A nanobody against a phage tail protein

The binder covers a patch of beta strands on a phage tail protein, where an exposed tryptophan and proline lie among acidic and basic side chains. The binder is a nanobody, with three variable loops (CDR1, CDR2 and CDR3) on a supporting framework. The structures and all effects on binding are a model's predictions, presumably sensible guesses, and none has been measured.

Target sequence: MSFVLKSSSSSSYSWPVTIKTPDNGARKEETFDARFKRLPQSRINEIQVLVQKRVKAIQDGEEDTSGVTDQSIADEVLCGWDEVNDGEGEPVPFNAKTKKEILEIPMLASAIIEAYFDSLVETKKGN

Starting nanobody: DVQLQASGGGSVQAGGSLRLSCVASQNIADFKFMGWYRQVPGSQRERVALIFGERKIYAGSVEGRFTISRDNAKNSIYLQMNNLKPEDSAVYYCRATYDDPYWGQGTQVTVSS

Here is the predicted structure of the unmutated complex.
């Protein structure tokens, strides 16, 4: 039985993204299902380094020299979604325009990046 | 191909309880996340409960009344629905996701006032 190196019709996967938004003195937790690209391990490692560099620069009050933004990282890993609705309850289709619009929402790009890294670490189930 | 069999629906008076079950054809430990959805005719499906890892997330309209759970030994997920209201009447579907989602067939829940 030979090993078959598969190309990419299965090159993505679905994962829930959780967003905590302010709601009149409380936090509201909402979710949608992101579709994430399966990236090569070398690129995953690069993204991890870039994110750590950005976080450290912010913590230290220093200039961020990474050359990327949270929005650019989220844009790279996000290739679809489900459970994203407008204010009238209608599904928002995934395309270049809607992706750009949604990534302008405060904290959303960082939530997507956090969920993406969570998806890379399979957590053993508790009994 | 993954098959999901939902059951446990029925008719109940407001304030009552029902427990929905969903049995998978393959080991549910393989799925990344699972959930329950409901649909009223003419409306979009609404996610009411989600379980992934140790986390459970609920729609606001059911929080405190519904509980999602899983039992790997029985290859099943459940939705315990307490203090049911007429607006909970819908066809309920289970969904399980590995890379892509798989849907169960629906089970009807009818809550009368």
């Amino acid at each position: 039985m030979s090993f078959v190196l598969k190309s990419s019709s299965s090159s993505s996967y679905s994962w829930p993204v959780t967003i905590k938004t302010p709601d009149n003195g409380a936090r509201k937790e909402e979710t949608f299902d992101a579709r994430f690209k399966r990236l090569p391990q070398s690129r995953i490692n690069e993204i991890q380094v870039l994110v750590q560099k950005r976080v450290k620069a912010i913590q230290d009050g220093e200039e961020d020299t990474s050359g990327v933004t949270d929005q650019s990282i989220a844009d790279e890993v996000l290739c679809g979604w489900d459970e994203v609705n407008d204010g009238e309850g209608e599904p928002v289709p995934f395309n270049a325009k809607t992706k750009k619009e949604i990534l302008e929402i405060p904290m959303l790009a960082s939530a997507i990046i956090e969920a993406y890294f969570d998806s890379l670490v399979e957590t053993k189930k508790g009994n | 191909d993954v098959q999901l069999q939902a059951s446990g629906g029925g008719s109940v008076q407001a304030g009552g309880s029902l427990r929905l079950s969903c049995v998978a054809s393959q080991n549910i430990a393989d799925f990344k996340f699972m959930g329950w959805y409901r649909q009223v005719p003419g409306s979009q499906r609404e996610r009411v409960a989600l379980i992934f890892g140790e986390r459970k997330i609920y729609a606001g309209s059911v929080e405190g009344r519904f509980t999602i759970s899983r039992d790997n030994a029985k290859n099943s997920i459940y939705l315990q629905m307490n203090n049911l209201k007429p607006e909970d009447s819908a066809v309920y579907y289970c969904r399980a996701t590995y890379d892509d989602p798989y849907w169960g067939q629906g089970t009807q829940v009818t809550v009368s006032s």

Residues are numbered sequentially along each chain, not by an antibody scheme. Each mutant is made from the current lead and compared with it, beginning with the starting nanobody.

The first swap is K to Y at position 32 in CDR1, where the lysine rests against the target's W15. It is predicted to be very damaging, and the model cannot place the mutant with confidence. A rigid ring may fit poorly where a flexible, positive chain lay.

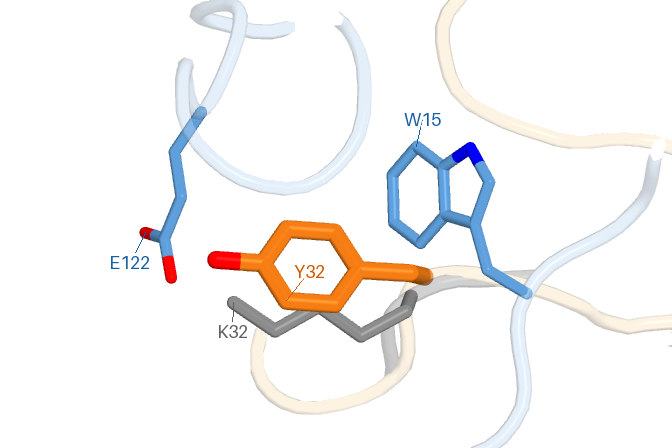
K to Y at position 32 near target W15 and E122, with the old side chain gray, the new one orange and target residues blue. The close-ups each come from a single predicted structure, whose polar contacts are dashed; the description keeps to bonds found in a majority of the models.

In CDR3, D100 forms a salt bridge with the target's R35. Swapping D to G at position 100 is expected to reduce affinity sharply, and no reliable binding arrangement emerges. Glycine removes the charge and loosens the backbone, and either could matter.

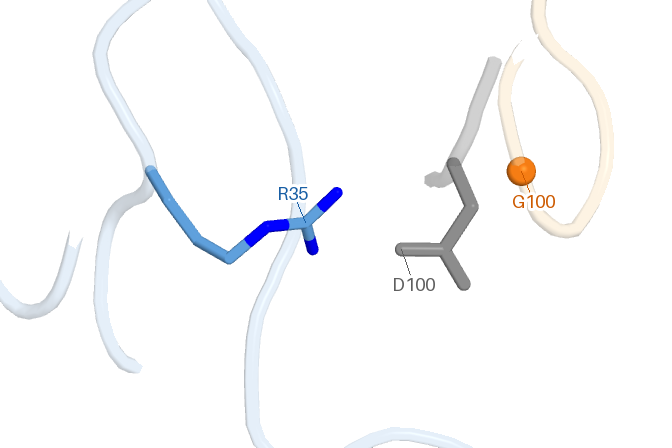
D to G at position 100, with target R35.

The next mutant combines I to V at position 28, F to Y at position 33 and F to Y at position 52. I28 has no lasting target contact, F33 lies against the target's S14, W15, P16 and D33, and F52 touches P16. By the model, this mutant is far less likely to bind, and its placement is uncertain. The added hydroxyls may be hard to bury, though no single swap can be blamed.

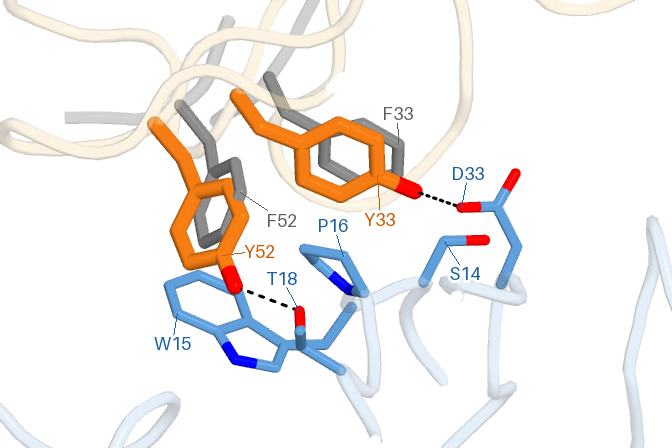
F to Y at positions 33 and 52, with target S14, W15, P16 and D33.

Back at the lysine that leans on target W15, the swap is K to R at position 32. This is expected to enhance affinity, and the mutant becomes the current lead. R32 lies against the target's Y13 as well as W15, and hydrogen-bonds to T123. Arginine keeps the charge and adds a flat end suited to aromatic rings, which apparently outweighs sitting near the target's positive R38.

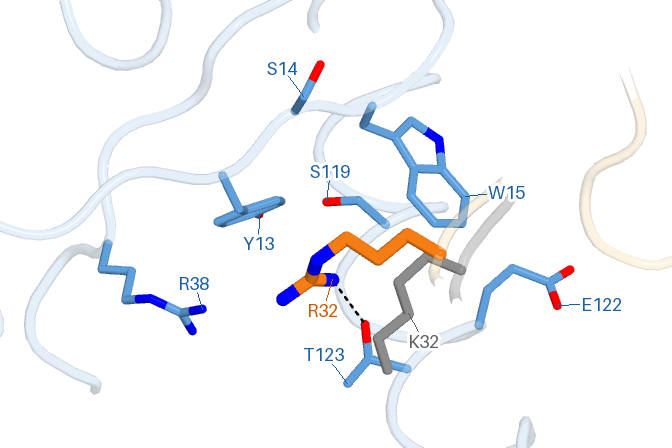
K to R at position 32, with target Y13, W15, R38 and T123.

Then come R to L at position 55, I to H at position 57 and R to Q at position 95. R55 hydrogen-bonds to the target's T18 and pairs with E29, I57 touches E29 and T31, and R95 pairs with D33, D82 and E83. The combination is predicted to be severely damaging, leaving no trustworthy complex. Removing positive charges that face acidic residues is a plausible cause.

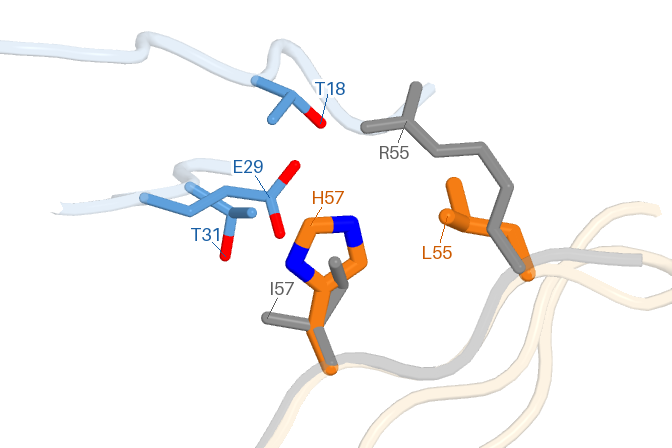
R to L at position 55 and I to H at position 57, with target T18, E29 and T31.

Another mutant pairs G to R at position 53 in CDR2 with Y to L at position 98 in CDR3. G53 makes no regular contact, and Y98 only grazes the target's S14. The pair is predicted to be advantageous, and both swaps enter the current lead. R53 reaches the target's W15 and T123 and forms a salt bridge with D118, while L98 still just brushes S14. Binder R47 loses its hydrogen bond to T31, and I57 eases away from E29. The new arginine contacts are the likelier source of the gain, though the swaps are not tested apart.

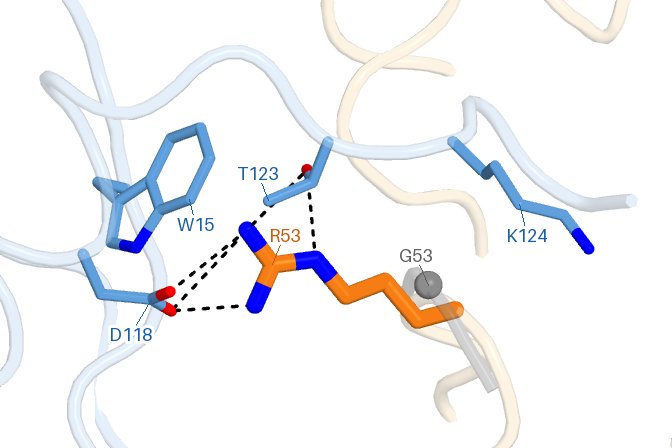
G to R at position 53, with target W15, D118 and T123.

The following swaps are A to Y at position 29, I to H at position 57 and D to Q at position 99. A29 and I57 now have little or no contact. D99 lies against the target's Y13, hydrogen-bonds with the backbone of S14 and through a backbone link to R35, and pairs with R38. Affinity is expected to fall steeply, and the model finds no convincing fit. Losing the charge opposite R38 is one suspect.

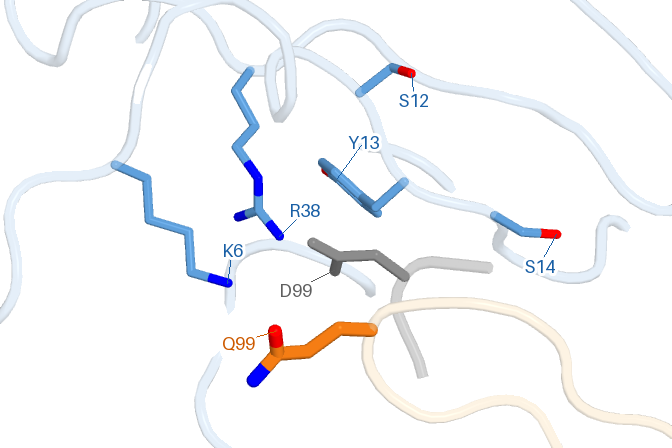
D to Q at position 99, with target Y13, S14 and R38.

R to V at position 32 comes together with I to K at position 57. R32 covers the target's Y13 and W15, while I57 skims T18, E29 and T31. The model makes this mutant much less likely to bind and cannot settle its position. Valine is probably too short to span the rings, although the new lysine may contribute.

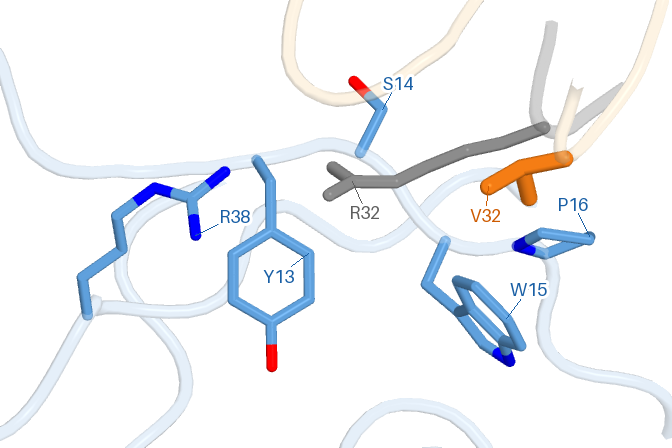
R to V at position 32, with target Y13, W15 and R38.

D to G at position 100 returns, now in a lead carrying R32, R53 and L98, with the aspartate still paired to target R35. Again the swap is predicted to be highly damaging, with no dependable placement. The contacts gained elsewhere do not seem to cover for this aspartate.

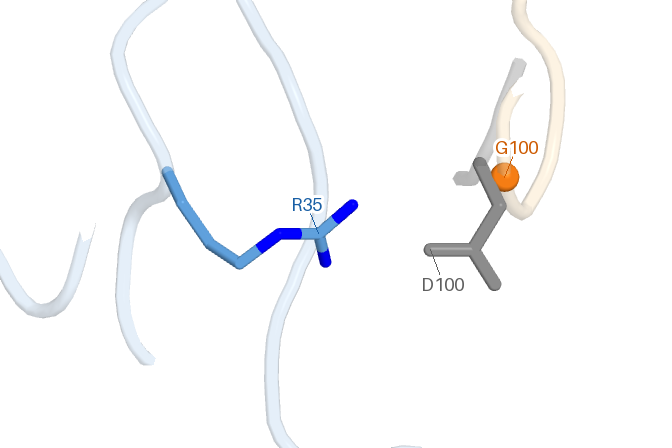
D to G at position 100, beside target R35.

The next mutant has A to L at position 29, R to K at position 32 and L to G at position 98. A29 has no stable contact, R32 lies on the target's Y13 and W15, and L98 grazes S14. Together they are expected to reduce affinity. Yet K32 touches the same rings, G98 stays near S14, L29 brushes K125, and the binder even gains contacts with T18 and T31. The contacts do not explain the loss, though it agrees with the earlier preference for arginine over lysine.

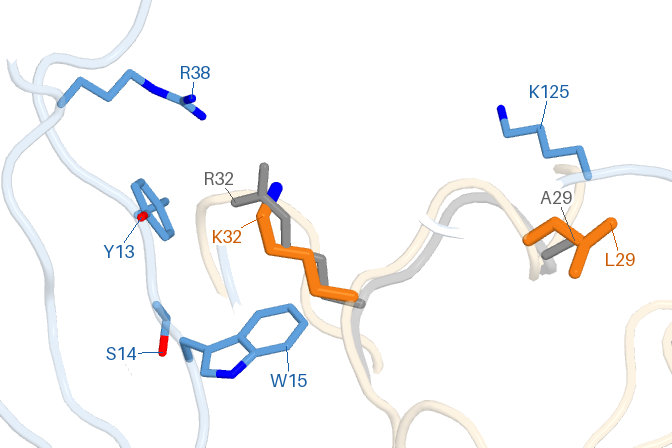
R to K at position 32 and A to L at position 29, with target Y13, W15 and K125.

F to M at position 52 replaces a ring that sits on the target's W15 and P16. By the model, the mutant is less likely to bind. M52 keeps both contacts and binder R32 gains one with T123, but R53 loses its salt bridge to D118, and framework residues Y37 and R47 lose contacts with E83. The flexible methionine may let the binder shift.

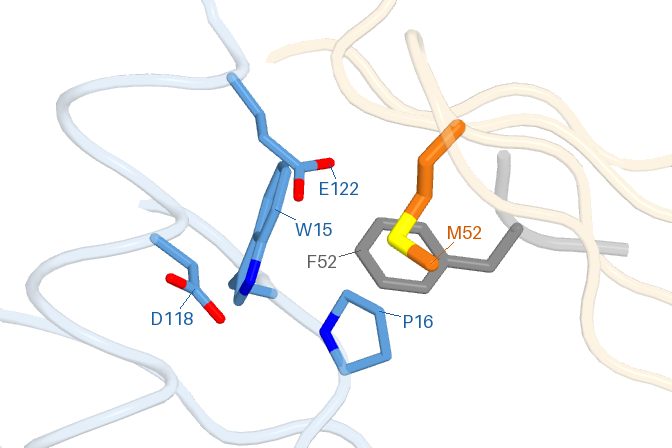
F to M at position 52, with target W15, P16 and D118.

P to W at position 101 alters a residue that only just reaches the target's R35. A large drop in affinity is predicted, and the arrangement of the complex becomes uncertain. Proline may hold CDR3 in shape for D99 and D100, or tryptophan may simply be too bulky.

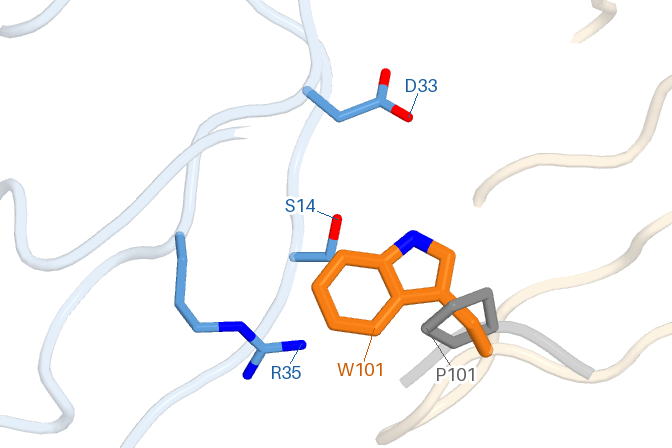
P to W at position 101, with target S14, D33 and R35.

In CDR1, D to W at position 30 changes a residue with no persistent target contact. The swap is predicted to be tolerated, with essentially no change, and is not carried forward. W30 finds no partner either, which probably explains the indifference. Elsewhere, CDR2 gains contacts with target T18 and R47 loses one with E83.

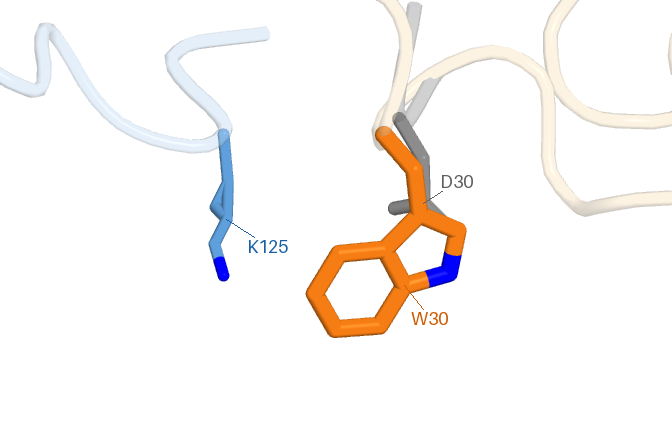
D to W at position 30, with target K125.

Next are F to I at position 31, F to W at position 33 and F to V at position 52. F31 does not engage the target, F33 covers its S14, W15, P16 and D33, and F52 meets W15 and P16. These swaps are expected to enhance affinity, and all three join the current lead. W33 keeps the old contacts and adds a hydrogen bond to the backbone of S14, V52 still meets W15 and P16, and I31 makes no steady contact. Binder R32 moves away from R38 and bonds to the backbone of S119, while R47 gives up its D33 salt bridge and E83 packing for contacts with T31. A compact valine may make room for the larger tryptophan, but the credit belongs to the set.

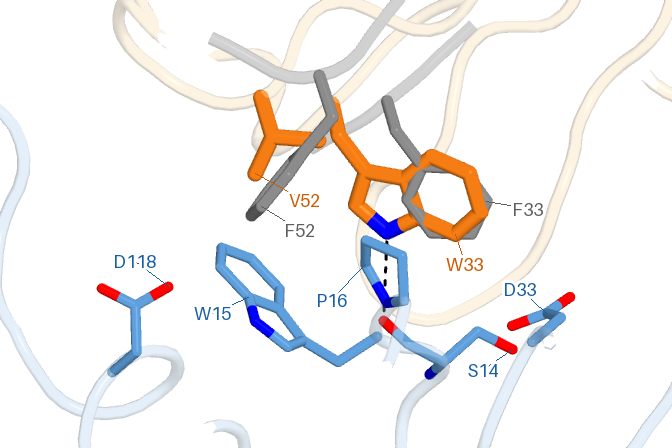
F to W at position 33 and F to V at position 52, with target S14, W15, P16 and D33.

R to L at position 53 is combined with D to Y at position 99. R53 now lies against the target's W15, V121 and T123, bonds to the backbone of D118 and V121, and pairs with the charge of D118. D99 holds Y13, S14, R35 and R38. The mutant is far less likely to bind, by the model. L53 retains only W15. Y99 keeps the backbone bonds and Y13 contact, but meets R38 through packing and a hydrogen bond instead of a salt bridge. The lost charge pairs and R53's lost hydrogen bonds are the probable cost.

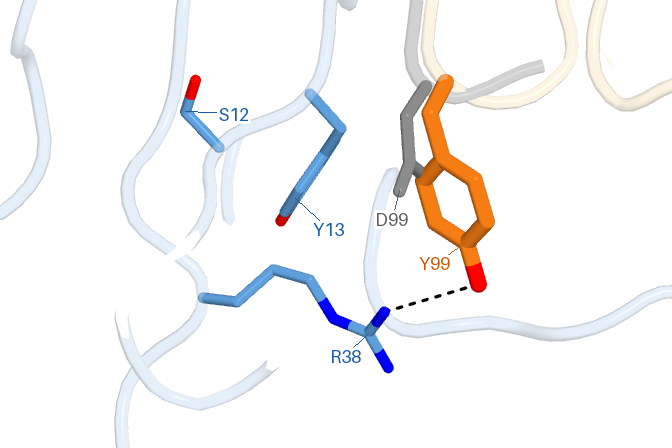
D to Y at position 99, with target S12, Y13 and R38.

Another mutant carries R to G at position 55, T to G at position 97 and D to E at position 100. R55 lightly touches the target's P16 and D118, T97 grazes S14, and D100 pairs with R35. The result is predicted to be strongly damaging, with no credible docking. The glycines may slacken the loops, or glutamate may be too long for its site.

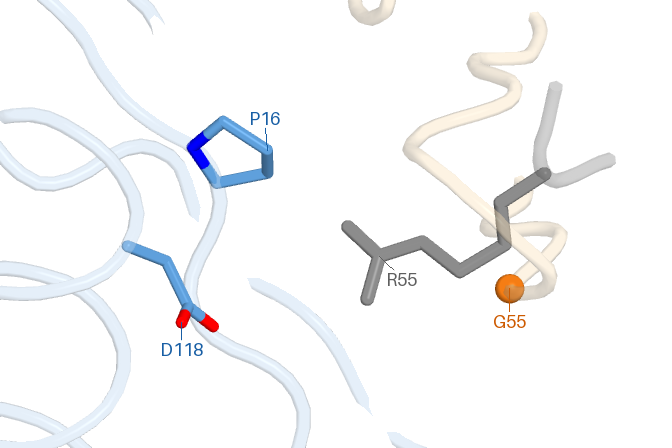
R to G at position 55, with target P16 and D118.

The best design overall is the lead carrying I31, R32, W33, V52, R53 and L98. It is predicted to bind much better than the starting nanobody, with a confidently modelled interface.

Final nanobody: DVQLQASGGGSVQAGGSLRLSCVASQNIADIRWMGWYRQVPGSQRERVALIVRERKIYAGSVEGRFTISRDNAKNSIYLQMNNLKPEDSAVYYCRATLDDPYWGQGTQVTVSS

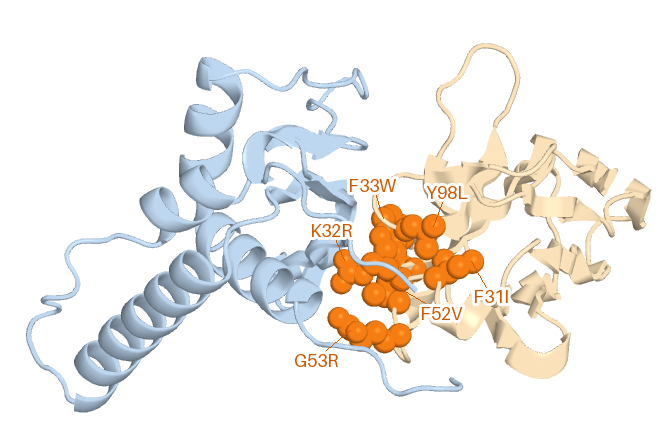
The final complex, with the target pale blue, the binder pale orange and the side chains that differ from the start as orange spheres.

The predictions favor a binder that surrounds the target's W15 and P16. The best arrangement has tryptophan at binder position 33, which also bonds to the target backbone, with aliphatic L50 and V52 beside it. Arginines at 32 and 53 suit the edges, lying against W15 while reaching polar groups around D118 and S119.

They also favor matched charges around that center: aspartates at binder positions 99 and 100 opposite the target's R38 and R35, and arginine at 95 opposite D33 and E83. The evidence for 95 and 99 comes from combined swaps. Framework residues Y37, Q44 and R47 extend the interface toward target T31, E83 and P91.

By the model, the swaps to avoid are tyrosine at 32, methionine at 52, glycine at 100 and tryptophan at 101, along with combinations that strip away paired charges. Extra bulk at position 30, which makes no steady contact with the target, brings no predicted benefit.